Target: DUF4332 domain-containing protein from Prochlorococcus.

Target sequence (possibly one domain of the protein): MNNKSLLKDLPKNFYQEEKILISNNIKTWDSLLSISDEEINHLIYGSLGSVRNLKRLKCIAYFICTLDIQLNEAALLMHSGLISNKAISRLTPQELVQKTGRFERILRTGRIPIIDLKKAHFLIEKAKKTLLDLPKSY

Starting minibinder: SEEFWKEIMFTLIDLVVMILYHRKLPLSPEFLEELKKFQQEEYKELGEKALDAAMKVVLKVLKEVMGKEEAIEIKNGLKEIMEERIKEN

Predicted starting complex, target first:
């Protein structure tokens, strides 16, 4: 369960943020996606965590929930500079693979890319679909 | 600006941790301490000198968990990515 899976096994630079979220009963990617920027500031106040790191985790949650992908894939998109579905929706599959391929080579995850052309096409179409399903923040 | 270079340094740390995570390599206690210093904004220099100093720390950390030649290759790839991000701003 990608978008409903537990917030766990995060990279160690998010250690403090993971503890803060769990102690505040935010235990799934769904629930993290639901919190506002004001709630992020409130959770961090007086703690050892950082607003920067929680916002990055929220970006990861956004991709996991809206694109139905795993943590590895969401992090790859984020670190490749793709921080919204709008940004993804504007790319060709070839452009998306080019952007993520730079980081895949450094990560040395294997010879088969995590995001190939077929996957990129699927992600782009799914990103476009989320934008058509409508503005929910009026 | 100071905020820009702080973001550059935090980004570099994120990428190193992500590499270790994907490769299932340990995060050494020494690197964890360096990470804490960056998060607490303990910077002695800004600009290109800070990046150069950070890349030396990155190389040292990578050598502790992988081979020298591999650590250098990854460090060089990270430097290229960071330089491109600096040019974009």
């Amino acid at each position: 369960m990608n978008n409903k899976s537990l917030l766990k096994d995060l990279p160690k630079n998010f250690y403090q943020e993971e503890k803060i979220l769990i102690s505040n009963n935010i235990k799934t990617w769904d629930s993290l996606l639901s919190i506002s920027d004001e709630e992020i500031n409130h959770l961090i106040y007086g703690s050892l965590g950082s607003v920067r790191n929680l916002k990055r985790l929220k970006c990861i949650a956004y991709f996991i929930c809206t694109l139905d992908i795993q943590l590895n894939e969401a992090a790859l998109l984020m670190h490749s500079g793709l921080i919204s579905n709008k940004a993804i929706s504007r790319l060709t599959p070839q452009e998306l693979v080019q952007k993520t391929g730079r980081f895949e080579r450094i990560l040395r995850t294997g010879r088969i890319p995590i995001i190939d052309l077929k996957k990129a096409h699927f992600l782009i179409e799914k990103a476009k679909k989320t934008l058509l399903d409508l503005p929910k923040s009026y | 600006s100071e905020e820009f270079w702080k973001e550059i340094m935090f980004t570099l740390i994120d990428l190193v941790v992500m590499i270790l995570y994907h490769r299932k390599l340990p995060l050494s206690p020494e690197f964890l301490e360096e990470l804490k210093k960056f998060q607490q904004e303990e910077y002695k220099e800004l600009g290109e000198k800070a990046l150069d100093a950070a890349m030396k720390v990155v190389l040292k950390v990578l050598k502790e968990v992988m081979g020298k030649e591999e650590a250098i290759e990854i460090k060089n790839g990270l430097k290229e990515i960071m330089e491109e991000r600096i040019k974009e701003n």

Nothing was measured at the bench; all structures and effects on binding are a model's predictions.

## Step 1: E84D

Binder E84, in helix 4, formed a salt bridge with target R102. With E84D, the binder was predicted to hold the target much more tightly, and it became the current lead. D84 kept the bridge and also paired with and lay against target K99. The pose shifted, adding a hydrogen bond from binder T11 to target R52. The shorter acid probably suited a position within reach of both positive side chains.

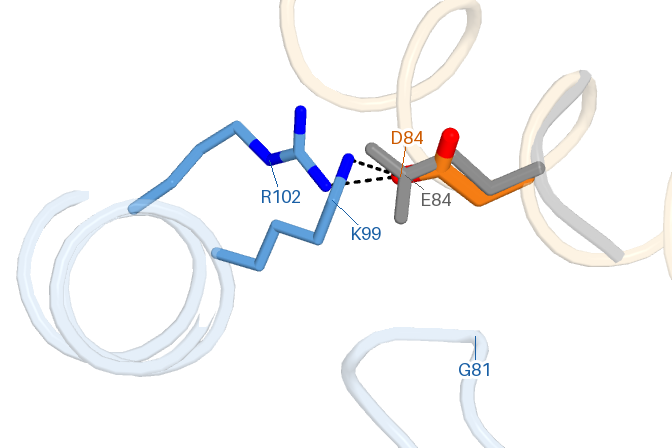
E84D near target G81, K99 and R102, with the old binder overlaid on the new pose (old side chain gray, new orange, target residues blue). These views use one predicted model apiece and draw its polar contacts as dashes; the description keeps to bonds found in a majority of the models.

## Step 2: F10M, E80D, D84Q

Binder F10, in helix 1, rested on target R52; in helix 4, E80 paired with target R102, and D84 with K99 and R102. Predicted affinity was badly compromised, and the mutations were dropped. M10 still touched R52, but D80 lost steady contact, and Q84 offered R102 only a hydrogen bond and packing. The lost salt bridges were a likely cause, though no mutation was isolated.

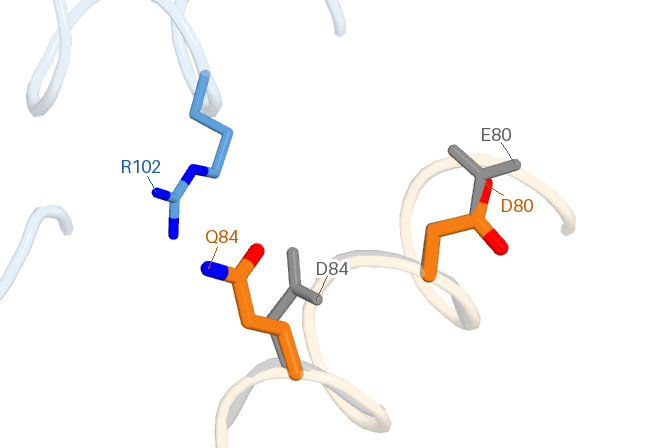
D84Q and E80D beside target R102, with the old binder overlaid on the new pose.

## Step 3: H22F

Binder H22, in helix 1, lay against target L107. There was reason to expect much weaker binding from H22F, so the current lead stood. F22 reached target N72 and I114 as well as L107, but the pose moved, separating binder M18 from L107 and binder E70 from target R108. Accommodating the larger, nonpolar ring may have cost more than its new contacts returned.

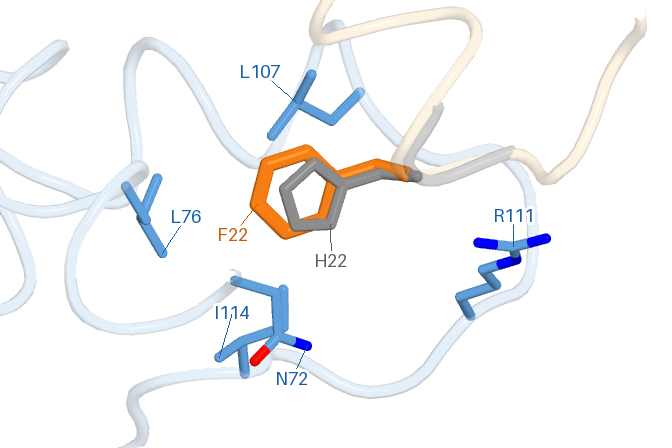
H22F among target N72, L107 and I114, with the old binder overlaid on the new pose.

## Step 4: I81Y

Binder I81, in helix 4, sat against target S80 and F103. I81Y sent predicted binding far below the current lead and was discarded. Y81 hydrogen-bonded to the target H79 backbone and touched R102 and F103, while binder E70 and E80 lost their salt bridges. The bulky ring probably forced the accompanying shift in pose.

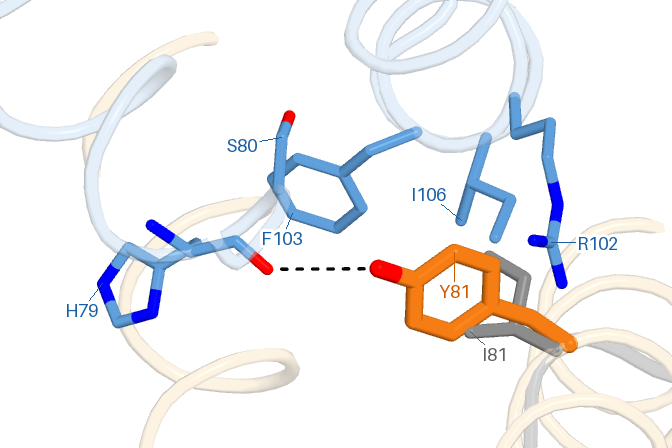
I81Y near target H79, R102 and F103, with the old binder overlaid on the new pose.

## Step 5: F10G

F10G removed the binder ring that leaned on target R52. The variant was predicted to bind about as well as the current lead, which stayed in place. G10 only grazed R52, suggesting that the ring had contributed little overall.

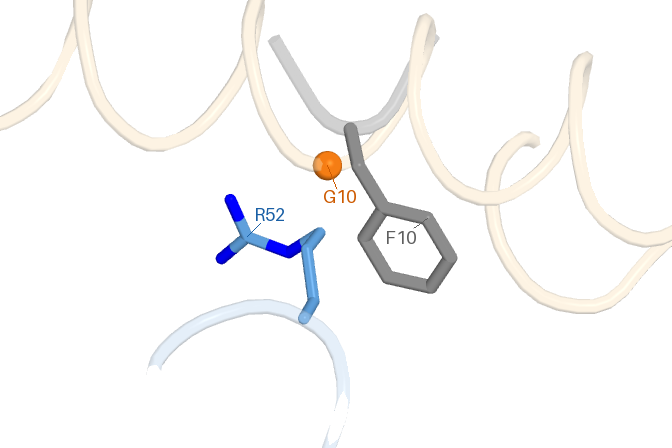
F10G beside target R52.

## Step 6: E80D, I81L, D84E

In binder helix 4, E80 paired with target R102, I81 touched S80 and F103, and D84 bridged K99 and R102. Modelled affinity fell sharply, and the set was not kept. In a shifted pose, D80 hardly reached R102, L81 traded S80 for target I106, and E84 paired only with R102. Undoing step 1 plausibly contributed, though the other mutations may have too.

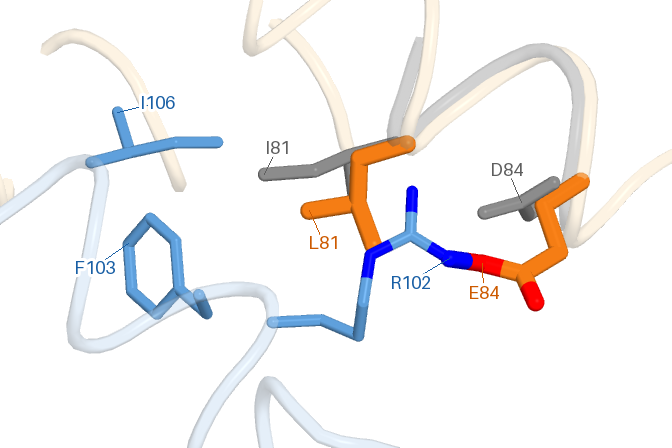
I81L and D84E near target R102, F103 and I106, with the old binder overlaid on the new pose.

## Step 7: E70Q, E80D, D84S

These helix 4 acids all formed salt bridges: E70 with target R108, E80 with R102, and D84 with K99 and R102. Binding was expected to be far weaker, leaving the current lead unchanged. The variant could not be placed reliably, so its contacts were unknown. Neutralizing two acids and shortening another likely left too little attraction to this positive surface.

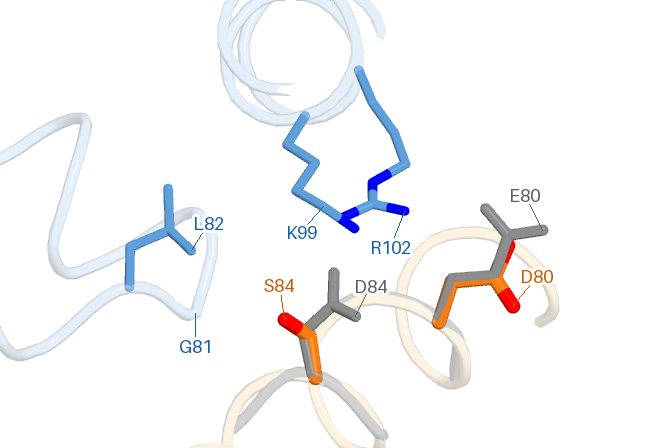
D84S and E80D near target K99 and R102, with the variant overlaid on the earlier pose.

## Step 8: R23E

Binder R23, in helix 1, hydrogen-bonded to the target I106 backbone and lay against R108 despite their like charges. R23E took predicted binding steeply down and was dropped. No dependable pose emerged. An acid might seem a better neighbor for R108, but glutamate cannot donate a hydrogen bond to a backbone carbonyl, which may have mattered more.

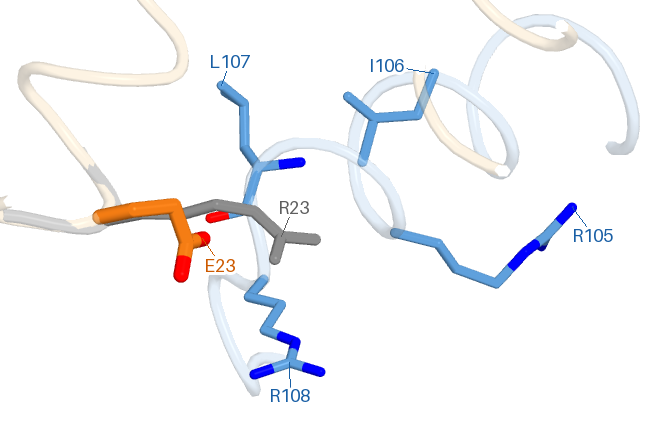
R23E near target I106, L107 and R108, with the variant overlaid on the earlier pose.

## Step 9: D14K

Binder D14, in helix 1, formed salt bridges with target R52 and R56. With D14K, the binder was predicted to bind far more loosely, and the current lead stood. Its placement was uncertain, but a lysine facing two arginines would probably turn attraction into repulsion.

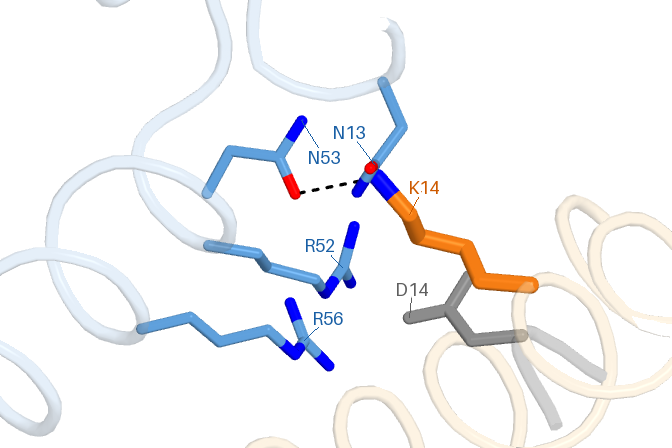
D14K near target N13, R52 and R56.

## Step 10: F10G, M18Y, E88S

In binder helix 1, F10 touched target R52, and M18 lay on H79, F103 and L107. In helix 4, E88 touched target L82, I83 and A87 and hydrogen-bonded to S84 and the I83 backbone. Predicted affinity improved, and all three mutations joined E84D in the current lead.

The G10 backbone hydrogen-bonded to R52, Y18 covered the same patch as methionine, and S88 bonded to the I83 backbone and, through its own backbone, to S84. Binder I19 also gained contact with target F103. F10G alone had changed little, so the gain probably involved the broader ring at 18, the smaller residue at 88, or the combination.

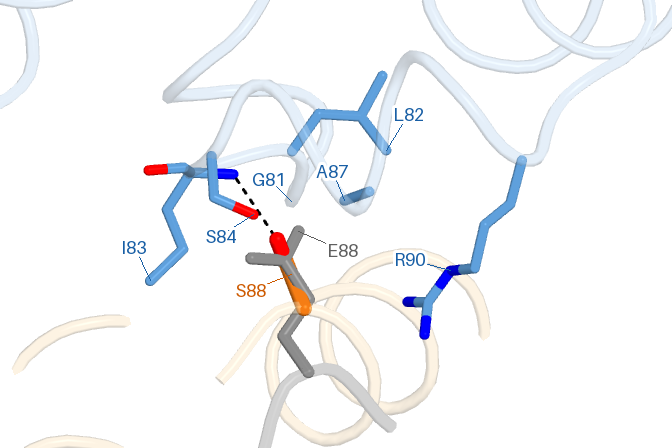
E88S near target I83, S84 and A87.

## Step 11: L15E, H22F, R85Y

In binder helix 1, L15 touched target H79 and F103, and H22 touched L107. R85, in helix 4, lay against target G81 and I83, with a hydrogen bond between its backbone and that of G81. There was reason to expect much weaker binding, and the set was discarded. No trustworthy pose was available to explain this, although H22F was a suspect after step 3.

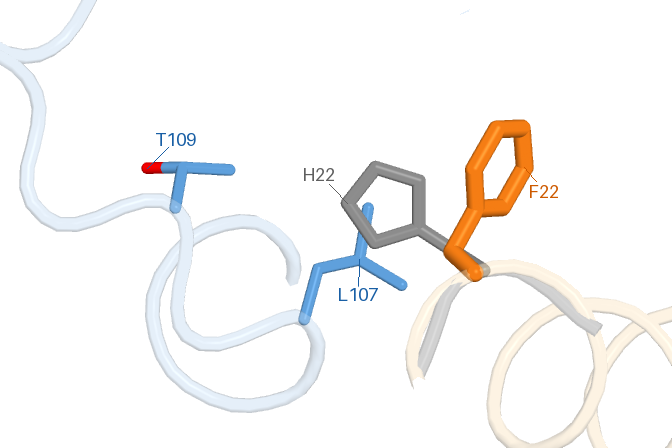
H22F near target L107 and T109, with the variant overlaid on the earlier pose.

## Step 12: L15E, I74V, R85Y

Binder L15 (on target H79 and F103) and R85 (on G81 and I83) were mutated again, now with helix 4 residue I74, which touched target I106. Predicted binding was roughly flat, and the current lead was retained.

E15 left F103 but gained a salt bridge to target R56 and a hydrogen bond to H79. V74 scarcely reached I106, Y85 kept the backbone bond, and binder E7 lost its bridge to target R52. Gains and losses may have cancelled. The comparison further implicated H22F in step 11.

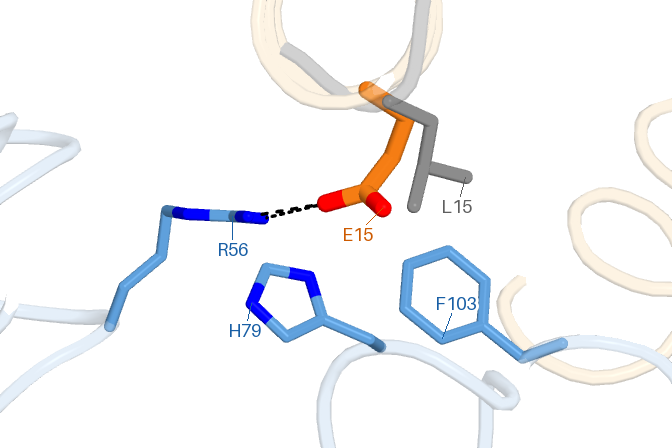
L15E near target R56, H79 and F103.

## Step 13: T11D, E73Y, E80D

Binder T11, in helix 1, hydrogen-bonded to target R52; in helix 4, E73 grazed target R108 and E80 paired with R102. The variant was predicted to bind more loosely and was dropped. D11 gained salt bridges to target R52 and R56, but Y73 only brushed R105, and D80 nearly lost R102. That loss may have outweighed the new bridges, though the effects could not be separated.

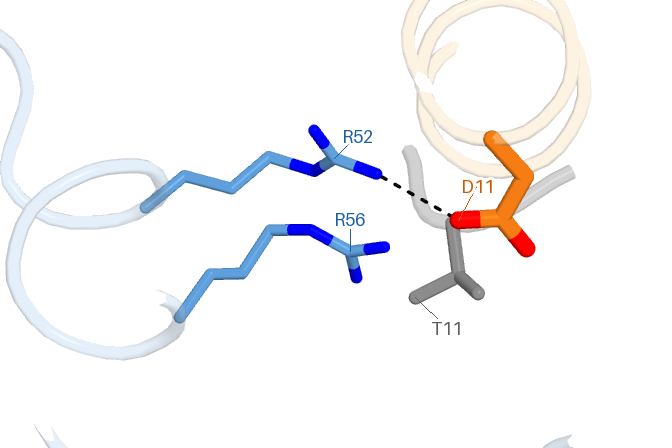
T11D beside target R52 and R56.

## Step 14: D14E, E80D, R85F

Binder D14 paired with target R52 and R56, E80 paired with R102, and R85 lay along G81 and I83. Computed affinity was severely reduced, so the current lead stood. The new residues kept the salt bridges and the G81 backbone bond. Backbone hydrogen bonds from binder K87 to target R90 and binder S88 to target S84 disappeared, but other contacts formed. The contacts did not explain so large a drop.

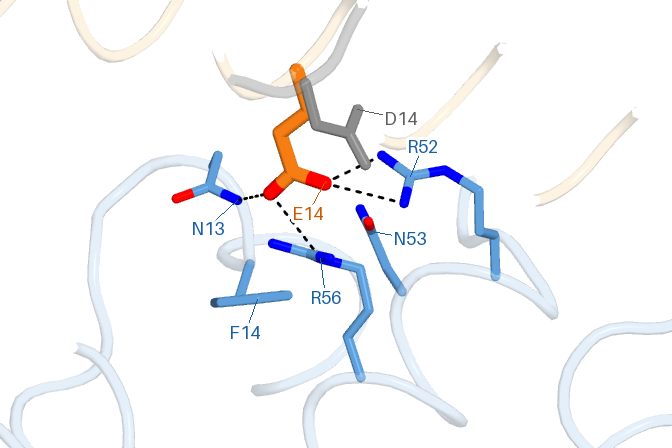
D14E near target N13, R52 and R56.

## Step 15: E70P, I81D, N89M

Binder E70 paired with target R108, I81 touched S80, R102 and F103, and the terminal N89 skimmed I83. Much weaker binding was expected, and none of the mutations was kept. P70 and M89 made no lasting contact, while D81 paired with R102 and touched target I106 but left F103. The pose shifted, and binder R23 lost its bond to I106. A proline in helix 4 and a charge beside a hydrophobic patch were both plausible causes.

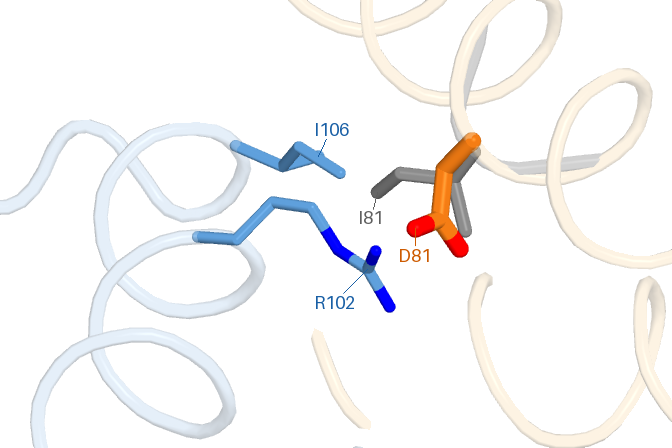
I81D near target R102 and I106, with the old binder overlaid on the new pose.

## Step 16: D14Y, R23M, K87E

Binder D14 bridged target R52 and R56, R23 bonded to the I106 backbone, and the backbone of K87, in helix 4, bonded to target R90. Predicted binding was far down on the current lead, which remained. The variant had no reliable pose. Losing the polar interactions at 14 and 23 was a likely reason, consistent with steps 8 and 9.

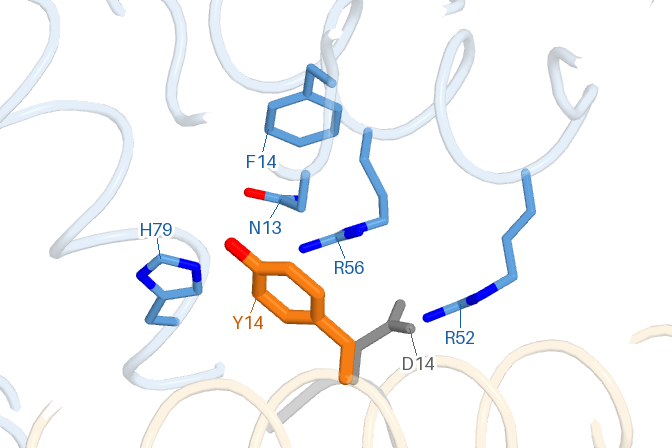
D14Y near target R52, R56 and H79, with the variant overlaid on the earlier pose.

## Step 17: R85V

Binder R85 touched target G81 and I83 and bonded to G81 backbone to backbone. R85V was predicted to loosen binding and was not adopted. V85 still touched G81, but the hydrogen bond went, as did those from binder K87 to target R90 and binder S88 to target I83. Valine branches close to the backbone and may have unsettled the fit of this helix end against the target loop.

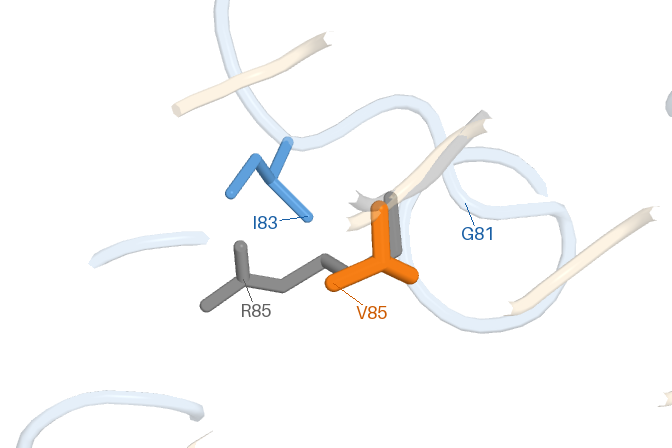
R85V beside target G81 and I83.

## Step 18: L15P, Y21H, R85L

In binder helix 1, L15 rested on target H79 and F103, and Y21 grazed K12; binder R85 met target G81 and I83. Predicted affinity was heavily compromised, and the set was dropped. P15 kept its neighbors, H21 made no stable contact, and L85 held only I83. Binder D14 also lost its bridge to target R52. Proline may have distorted helix 1, compounding the lost bond to G81.

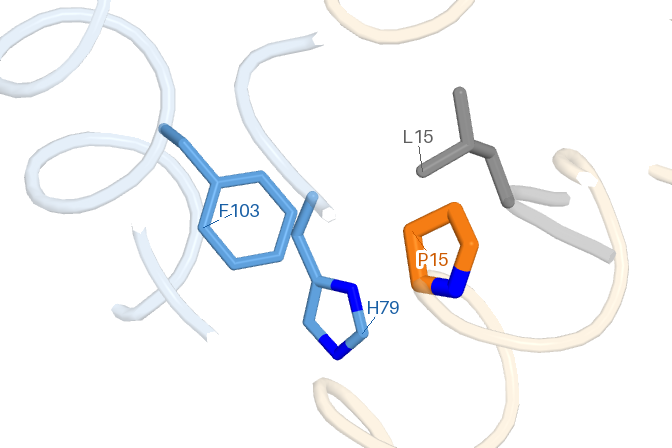
L15P beside target H79 and F103.

## Step 19: T11E, Y18S, I81P

Binder T11 hydrogen-bonded to target R52, Y18 covered H79, F103 and L107, and I81 touched S80, R102 and F103. There was reason to expect far weaker binding, so the current lead stood. The complex could not be modelled with confidence. Serine likely left the hydrophobic patch uncovered, and proline may have disrupted helix 4, but neither was tested alone.

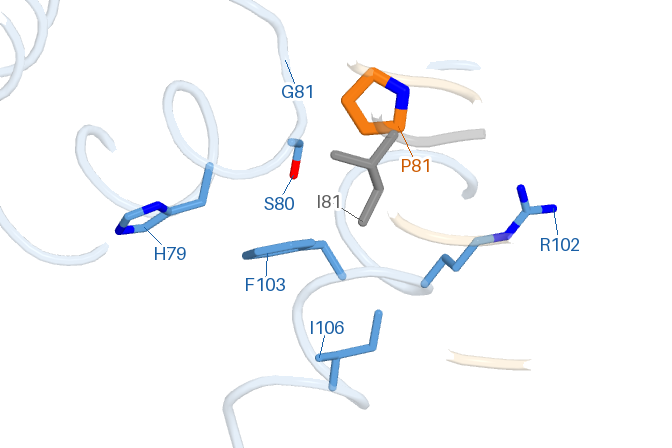
I81P near target S80, R102 and F103.

## The resulting design

The best design came from step 10 and carried F10G, M18Y, E84D and E88S. It had a confidently modelled interface and was predicted to bind far better than the starting binder.

Final sequence: SEEFWKEIMGTLIDLVVYILYHRKLPLSPEFLEELKKFQQEEYKELGEKALDAAMKVVLKVLKEVMGKEEAIEIKNGLKEIMEDRIKSN

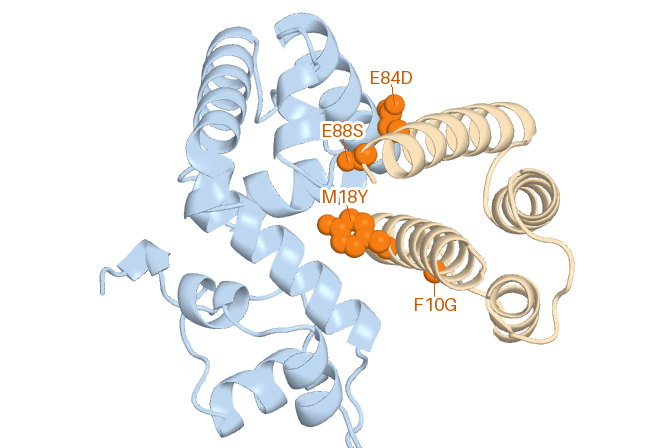
The final complex, with the target pale blue, the binder pale orange and side chains that differ from the start as orange spheres.

## What the predictions favored

The predictions favored acids on binder helices 1 and 4 facing the target's positive residues: D14 at target R52 and R56, E80 at R102, E70 at R108, and D84 at K99 and R102. Length mattered as well as charge. Aspartate clearly beat glutamate at 84, whereas every variant with E80D fared worse, although that mutation was never tested alone.

Between these charged sites, binder L15, Y18, I19 and I81 covered the target patch around H79, F103, I106 and L107. Nonpolar or aromatic side chains suited it, though tyrosine at 81 did not, and glutamate at 15 was tolerated in one combination. Nearby, histidine was preferred to phenylalanine at binder position 22, and arginine to glutamate at 23. Binder R85, K87 and S88 held the target through hydrogen bonds involving backbone atoms, while position 10 needed no side chain.

The predictions argued against charge reversal at binder positions 14 and 23, valine at 85, and larger rings that gained local contacts while shifting the pose. Helix prolines also looked best avoided, though they appeared only alongside other mutations.